Interviewer: This site mixes exposed hydrophobic side chains, open backbone groups and charges of both signs, so a binder has to cover greasy patches without stranding the polar groups beside them. The target is a putative enzyme from Eubacteriales, possibly a single domain of it, and the binder is a nanobody.

Target sequence: MRLLSSKTSLRVRYSETDQMGIVYHANYLVWFEVGRSELFRELNLPYTQFEEQGLGLAVIEASCRYRKPSRYDDELVIITGIEHMSARGASFSYSVYREETLMAEGKTVHVFVDKDGRPANVRKFAIWQLLKPILEKQKNV

Starting nanobody: QVQLVESGGGLVQAGGSLRLSCAASGFTSRIFEMYWYRQAPGKEREWVAAINTGNGITEYADSVKGRFTISRDNAKNTVYLQMNSLKPEDTAVYYCYVRSVRDYWGQGTQVTVSA

The two are predicted to dock like this:
């Protein structure tokens, strides 16, 4: 069974911390990308397949709610899920844990773009055959 | 403290229907996926159905497709399993499962389908 979420582990690097000795807030957005890439890889839809077809997934909105500070050498688990996907874009949600403690949570909203950066309809691309089953099963709740 | 509480099990005649509920509480973050599993006497626990809580995508084991429907109530943080056209082979303890930072299981609810 394949559902549209993934669980990714990473360890905080020294270069990810700031002058206050905690993870600089922007690095959570980088970690969201790590989780999103792994989710797509687990679905057999690695980003390289999109790129080979001249298709990209551009971020148009990102948000993060910071609950507890992370520090150098923390081991974090990022749980990434697809909120919505359409022929024109996708949205994702993220939860970042240290052990059972919720450190941060967030969302990103994306649009599919062609190689010129213009909005694209994924139905016009070969990768559509891999995405179509996902889109056809999707229901609003 | 995380809890998953199943309810709605019981005894029903073949061809009948039951609706199971699983109420989730104590999760500190969003639950992305909720699952139903079942275990018949003398058999291994098997997956039955799953739902993605964000986009509503559902999946079913082949043995229950067309007869079972998984759904959710976002306001109650609850997932349901509507079981129609029940067969004696559906007799089992039904478990709710959430995959999060850890694996969380409910205690199960018994479903018995008599001929």
């Amino acid at each position: 069974m394949r559902l549209l979420s993934s669980k990714t582990s990473l360890r905080v690097r020294y270069s990810e911390t700031d002058q206050m000795g905690i993870v600089y807030h922007a690095n959570y957005l980088v970690w969201f990308e790590v989780g999103r890439s792994e989710l797509f890889r687990e679905l057999n839809l690695p980003y390289t397949q999109f790129e080979e077809q001249g298709l990209g997934l551009a971020v148009i909105e990102a948000s993060c709610r910071y609950r507890k500070p992370s520090r150098y050498d923390d081991e974090l688990v990022i749980i990434t899920g697809i909120e919505h996907m359409s022929a024109r874009g996708a949205s994702f949600s993220y939860s970042v844990y240290r052990e059972e403690t919720l450190m941060a949570e967030g969302k990103t909203v994306h649009v599919f773009v062609d190689k010129d950066g213009r909005p694209a309809n994924v139905r016009k691309f070969a990768i559509w055959q891999l995405l179509k089953p996902i889109l056809e099963k999707q229901k609003n709740v | 403290q995380v809890q998953l509480v199943e309810s709605g099990g019981g005894l029903v005649q073949a061809g009948g229907s039951l609706r199971l509920s699983c109420a989730a509480s104590g999760f500190t973050s969003r639950i992305f996926e909720m699952y139903w599993y079942r275990q018949a006497p003398g058999k291994e626990r098997e997956w039955v159905a799953a739902i993605n809580t964000g986009n509503g995508i559902t999946e079913y084991a082949d043995s229950v497709k067309g007869r079972f429907t998984i759904s959710r109530d976002n306001a109650k943080n609850t997932v349901y399993l509507q079981m129609n056209s029940l067969k004696p082979e559906d007799t089992a303890v039904y478990y709710c499962y959430v995959r999060s930072v850890r694996d969380y299981w409910g205690q199960g609810t018994q479903v018995t389908v008599s001929a």

How should we read the outcomes?

Designer: Structures and binding changes alike come from a model's prediction of each variant's interface, not from measurement. Each step is built on and compared with the current lead, the best design so far. Numbering is sequential along each chain, not by an antibody scheme.

Interviewer: We begin with S29→T and E33→S in the binder's CDR1. What happens?

Designer: S29 hydrogen-bonds to target Y97 and touches L102, while E33 rests on target L3 and hydrogen-bonds to L4 and S5. Computed binding goes down sharply. The model finds no reliable placement for the variant. Serine may be too short to reach glutamate's partners, but either replacement could be responsible.

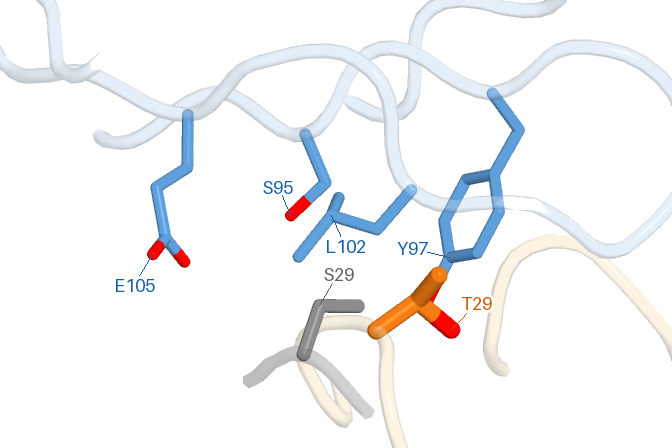
S29→T, overlaid on the earlier design's pose, with the old side chain gray, the new one orange, and target S95, Y97, L102 and E105 blue. Only one of the repeated predictions is pictured each time, with dashes for its possible hydrogen bonds; the description keeps to bonds found in a majority of the models.

Interviewer: What about E59→F in CDR2?

Designer: E59 lies against target M1 and forms a salt bridge with target K137. The variant is expected to be a much weaker binder. Its docking is uncertain, so I can only infer that a rigid aromatic ring fits poorly where a flexible, charged chain sits.

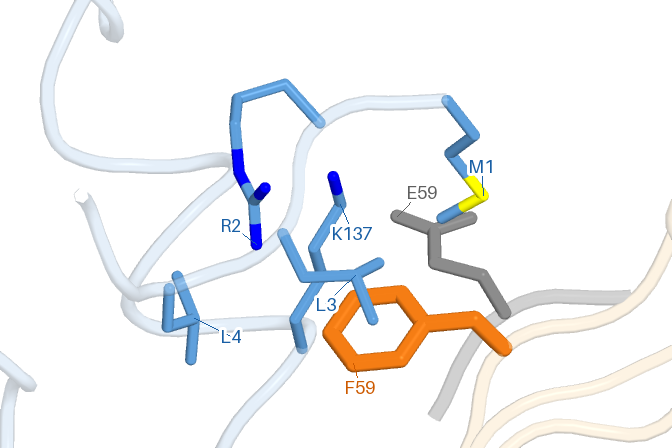
E59→F near target M1, L3 and K137.

Interviewer: And S29→W with T58→A?

Designer: S29 meets target Y97 and L102, and T58, in CDR2, just grazes target K137. The pair is computed to be strongly unfavorable, and no dependable complex emerges. Position 29 may have little room beyond serine, though neither replacement there is tested alone.

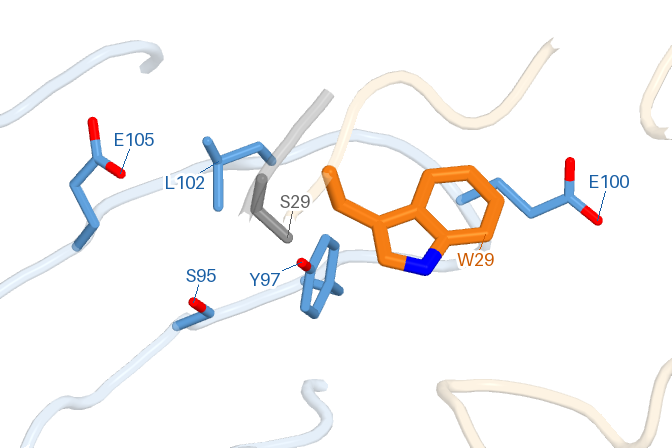
S29→W beside target Y97, E100 and L102.

Interviewer: How does V101→D in CDR3 fare?

Designer: V101 sits against target Y97, E99 and E100, and its backbone hydrogen-bonds to target K7. By the model, this variant is far less likely to bind. There is no trustworthy structure to inspect, but a carboxylate would plausibly be repelled by those target glutamates.

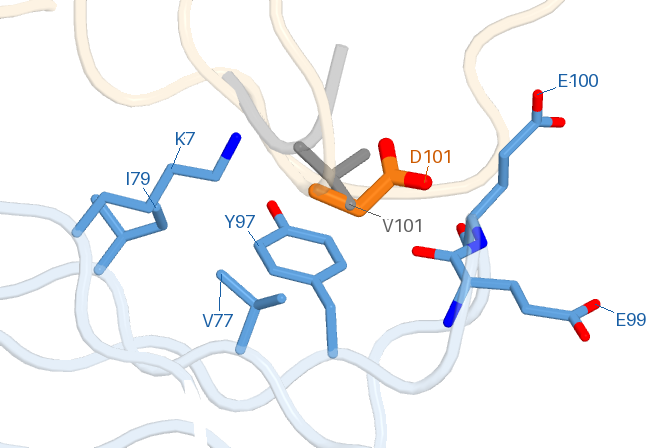
V101→D among target K7, Y97, E99 and E100.

Interviewer: What comes of F32→Y in CDR1 with N55→V in CDR2?

Designer: F32 lies on the target's strands at I79, G81 and S93. N55 hydrogen-bonds to the backbone of target I82 and K139 and touches Q138. Computed binding goes up, and this becomes the current lead. Y32 keeps the ring's contacts, reaches target S5 and adds hydrogen bonds to target S93. V55 nestles against target L4, I82, H84 and Q138. The gain could come from the satisfied hydroxyl, the added hydrophobic contact, or both.

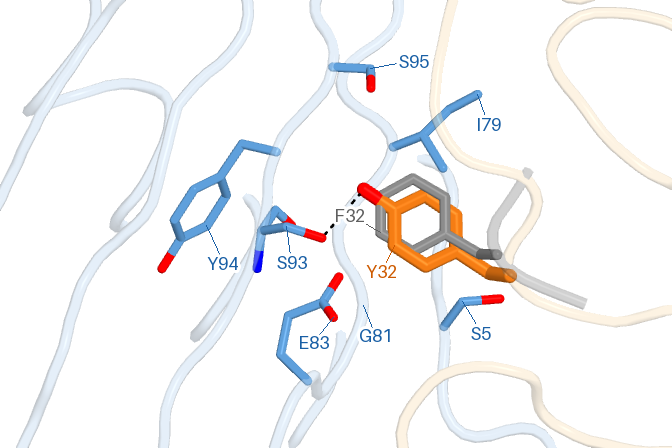
F32→Y with target S5, I79, G81 and S93.

Interviewer: Next come V55→G and I57→V in CDR2, with R102→K in CDR3. What changes?

Designer: V55 has the contacts just described, I57 touches target L4, I134 and K137, and R102 forms a salt bridge with target E100. The combination is predicted to be harmful. G55 has no lasting contact, V57 loses target I134, and K102 only brushes target K7 and E100. The binder also shifts, its R30 trading target E83 for E105. Smaller side chains probably leave the surface less well filled, though their effects can't be separated.

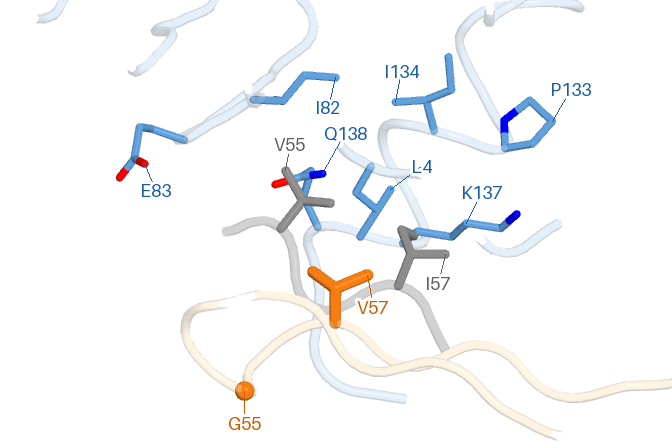
I57→V and V55→G near target L4, I82, I134 and K137.

Interviewer: What does R30→P do in CDR1?

Designer: R30 makes a salt bridge with target E83. Computed binding goes down steeply. Proline merely skims target S95. Losing the charge pair is a likely cause, and proline may also constrain the loop.

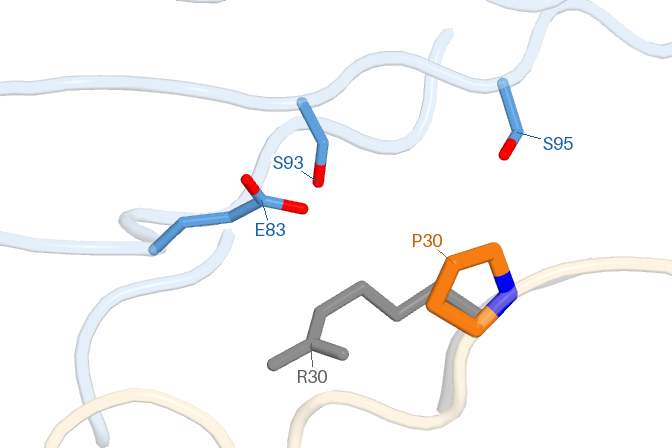
R30→P with target E83, S93 and S95.

Interviewer: And V55→M together with Y104→E?

Designer: V55 lies against target L4, I82, H84 and Q138, while Y104, in CDR3, has only a glancing contact with target E100. This design is expected to be a weaker binder. M55 covers a similar patch, exchanging target H84 for M85, and E104 finds no steady partner. Methionine's flexibility could be a cost, as could an acid near target E100.

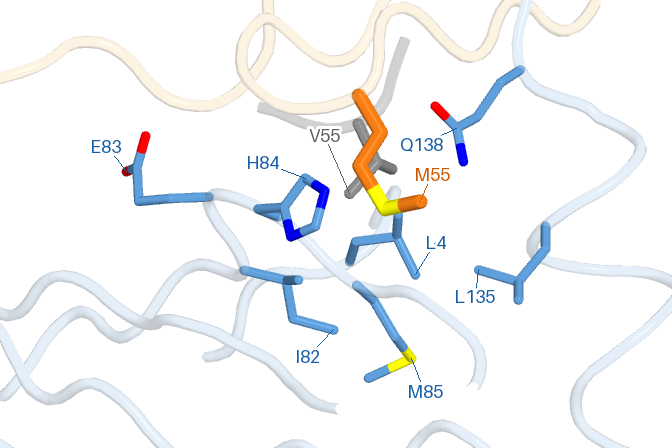
V55→M among target L4, I82, H84, M85 and Q138.

Interviewer: How about R102→H by itself?

Designer: R102 pairs with the charge of target E100. The replacement is computed to be unfavorable. Histidine still touches that glutamate and hydrogen-bonds to it, but the salt bridge is gone. Since lysine also fails to hold it in the earlier combination, arginine's reach and broad charged tip may both matter.

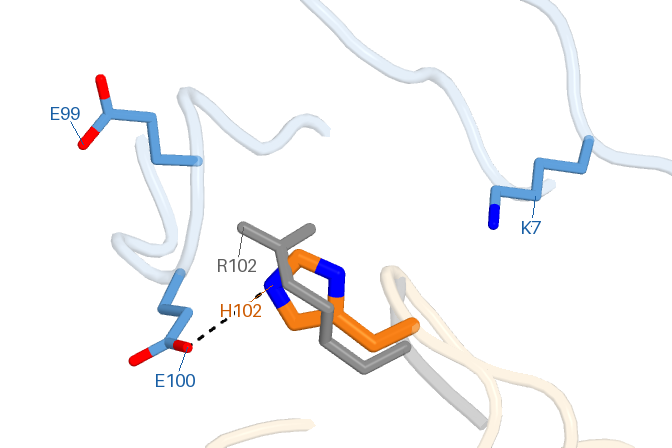
R102→H beside target K7, E99 and E100.

Interviewer: What follows from G56→D and T58→D in CDR2?

Designer: G56 grazes target K137, and T58 has no consistent contact in the current lead. The model makes this variant less likely to bind. D56 touches target K139 and D58 forms a salt bridge with it, but binder I57 comes off target L4. An exposed charge pair may not repay that lost hydrophobic contact, or the loop may need glycine's flexibility.

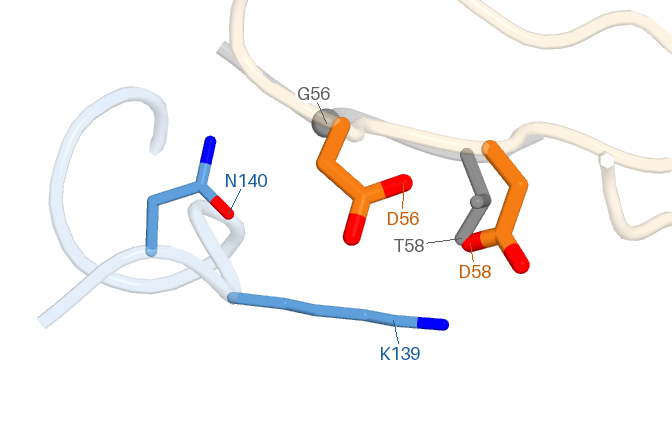
G56→D and T58→D with target K139 and N140.

Interviewer: The next step spans the loops: T28→S in CDR1, G54→R in CDR2 and R99→E in CDR3. What is the result?

Designer: T28 hydrogen-bonds to target Y97, G54 lightly touches target I82 and E83, and R99 sits close to the like charge of target K7. The set is predicted to be helpful, and all of it joins the current lead. S28 rests on target L102, R54 forms a salt bridge with target E83, and binder E99 pairs with target R2 and K7. Turning repulsion into attraction is an appealing explanation, but no replacement here can be credited alone.

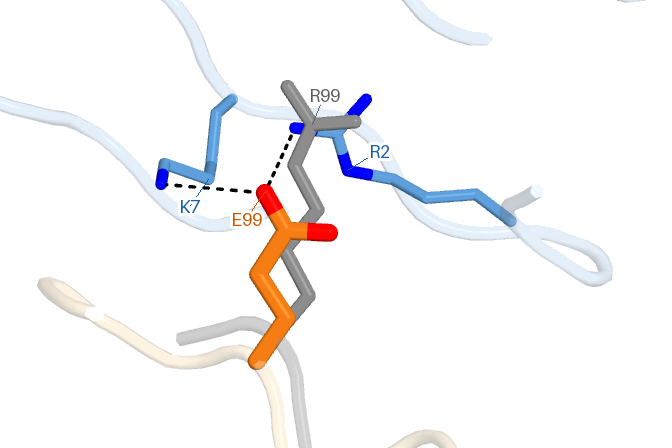
R99→E beside target R2 and K7.

Interviewer: What about Y35→I in CDR1?

Designer: Y35 lies against target M1 and hydrogen-bonds to its backbone. The variant is expected to be a stronger binder and becomes the current lead. I35 keeps the nonpolar contact, binder A50 also reaches target M1, and binder V55 gains target I134. A compact side chain may let the surfaces settle together. Binder E59 loses its salt bridge to target K137, so that pair appears dispensable.

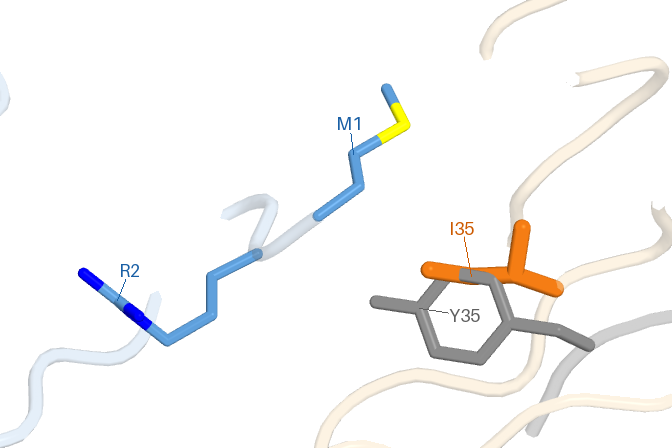
Y35→I with target M1 and R2.

Interviewer: How do N52→Y and T53→V in CDR2 fare?

Designer: N52 sits against target L3 and L4, while T53 has no regular target partner. Together they are predicted to be very harmful. Y52 touches target R2 and L4 and hydrogen-bonds to the R2 backbone, but binder S28, R30 and Y32 each lose a contact. The larger ring may disturb how CDR1 sits.

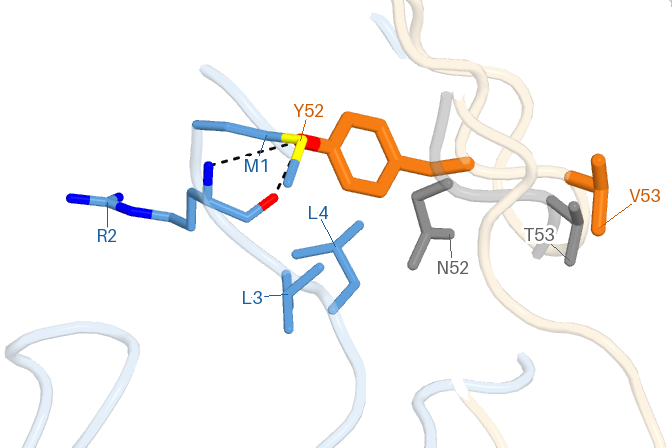
N52→Y and T53→V near target R2, L3 and L4.

Interviewer: And N52→Y alone?

Designer: Again the starting point is asparagine against target L3 and L4. Computed binding goes far down, so the tyrosine is enough to cause a large loss. It keeps those neighbors and bonds to the backbone of target R2, but the binder shifts, and its E33 loses contact with target R2 and a hydrogen bond to L3. Bulk here seems to gain local contacts at its neighbors' expense.

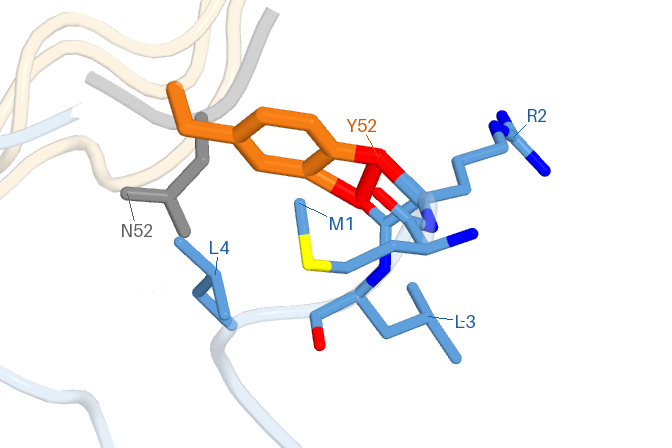
N52→Y with target M1, R2, L3 and L4.

Interviewer: What does Y104→R do?

Designer: Y104 only brushes target E100. The replacement is computed to be highly unfavorable, and the model cannot place the binder with confidence. The contacts don't explain this, since arginine might be expected to suit a nearby glutamate. With both charged replacements appearing in poorer designs, the tyrosine may be supporting the shape of CDR3.

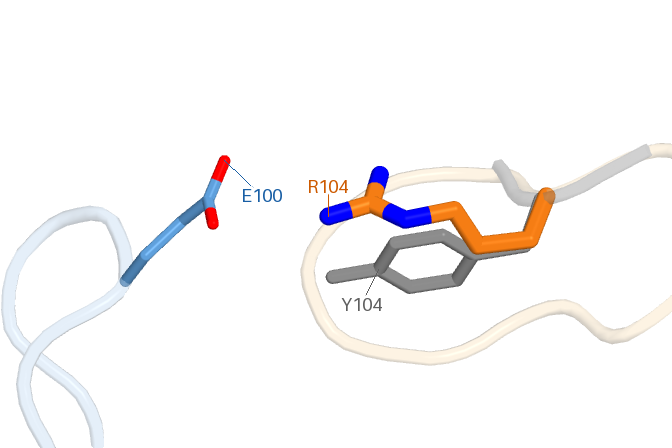
Y104→R near target E100.

Interviewer: What happens with E33→D?

Designer: E33 touches target R2 and L3, and hydrogen-bonds to the backbone of target L3, L4 and S5 and to the S5 side chain. The variant is much less likely to bind, by the model, and has no well-defined placement. Aspartate keeps the charge but is a carbon shorter, which suggests that reach is critical. The earlier serine variant fits that reading.

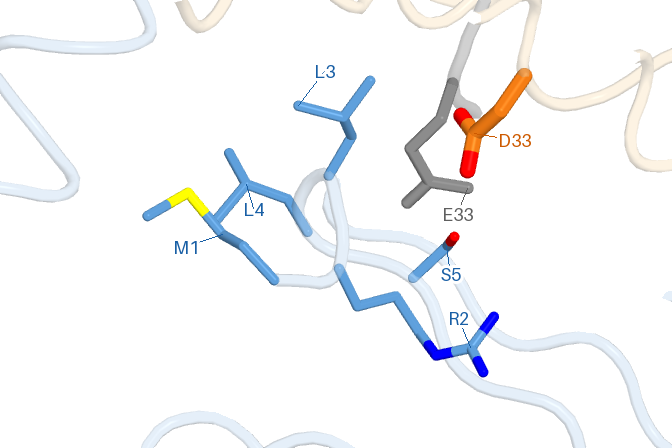
E33→D alongside target R2, L3, L4 and S5.

Interviewer: And T58→N with V101→P?

Designer: T58 skims target K137. V101 lies on target Y97 and E100, with a backbone hydrogen bond to target K7. The pair is predicted to be severely harmful, leaving no reliable complex. Proline lacks an amide hydrogen and restricts the backbone, so it may disrupt that bond, though N58 could contribute.

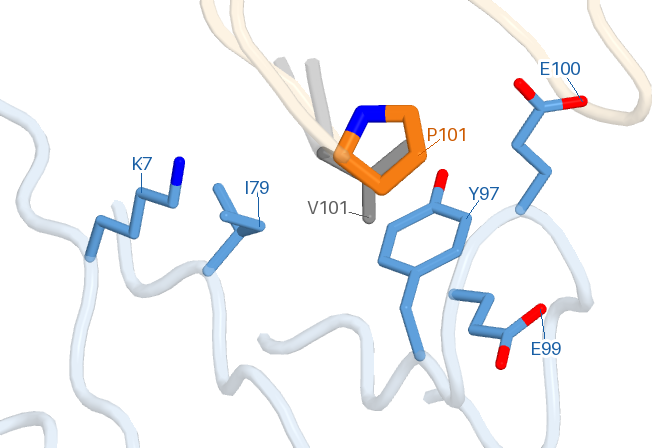
V101→P among target K7, Y97, E99 and E100.

Interviewer: Which design comes out best overall?

Designer: The one carrying T28→S, F32→Y, Y35→I, G54→R, N55→V and R99→E. It is expected to be a much stronger binder than the start, and its interface is predicted with confidence.

Its sequence: QVQLVESGGGLVQAGGSLRLSCAASGFSSRIYEMIWYRQAPGKEREWVAAINTRVGITEYADSVKGRFTISRDNAKNTVYLQMNSLKPEDTAVYYCYVESVRDYWGQGTQVTVSA

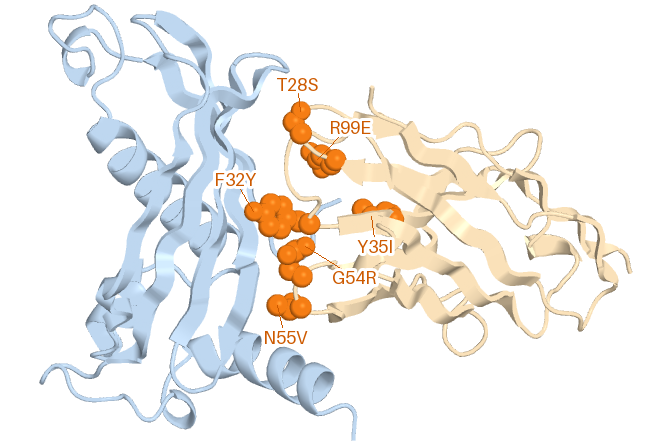
The whole final complex, with the target pale blue, the binder pale orange and side chains that differ from the start as orange spheres.

Interviewer: So what does this target want from a binder?

Designer: The predictions favor a close fit around the target's N-terminal stretch. That means a glutamate at binder position 33, long enough to reach the backbone of target L3 to S5, with binder I35, W47 and A50 around target M1 and a modest side chain at 52. On the target's strands they favor an aromatic ring at binder 32, with tyrosine's hydroxyl meeting target S93. Branched hydrophobic residues at binder 55 and 57 cover the area around target L4 and I134.

Around that core, they favor matched charges: binder R30 and R54 at target E83, binder R102 at target E100, and binder E99 at target R2 and K7. The support for positions 32, 54, 55, 57 and 99 comes only from combined replacements. The backbone of binder S100 and V101 should stay available to target K7.

They disfavor shortening binder 33, large rings at 52 or 59, proline at 30 and possibly 101, an acid at 101, histidine at 102, and a charge in place of Y104. In these models, a new hydrogen bond or salt bridge does not ensure a gain when existing contacts are lost along with it.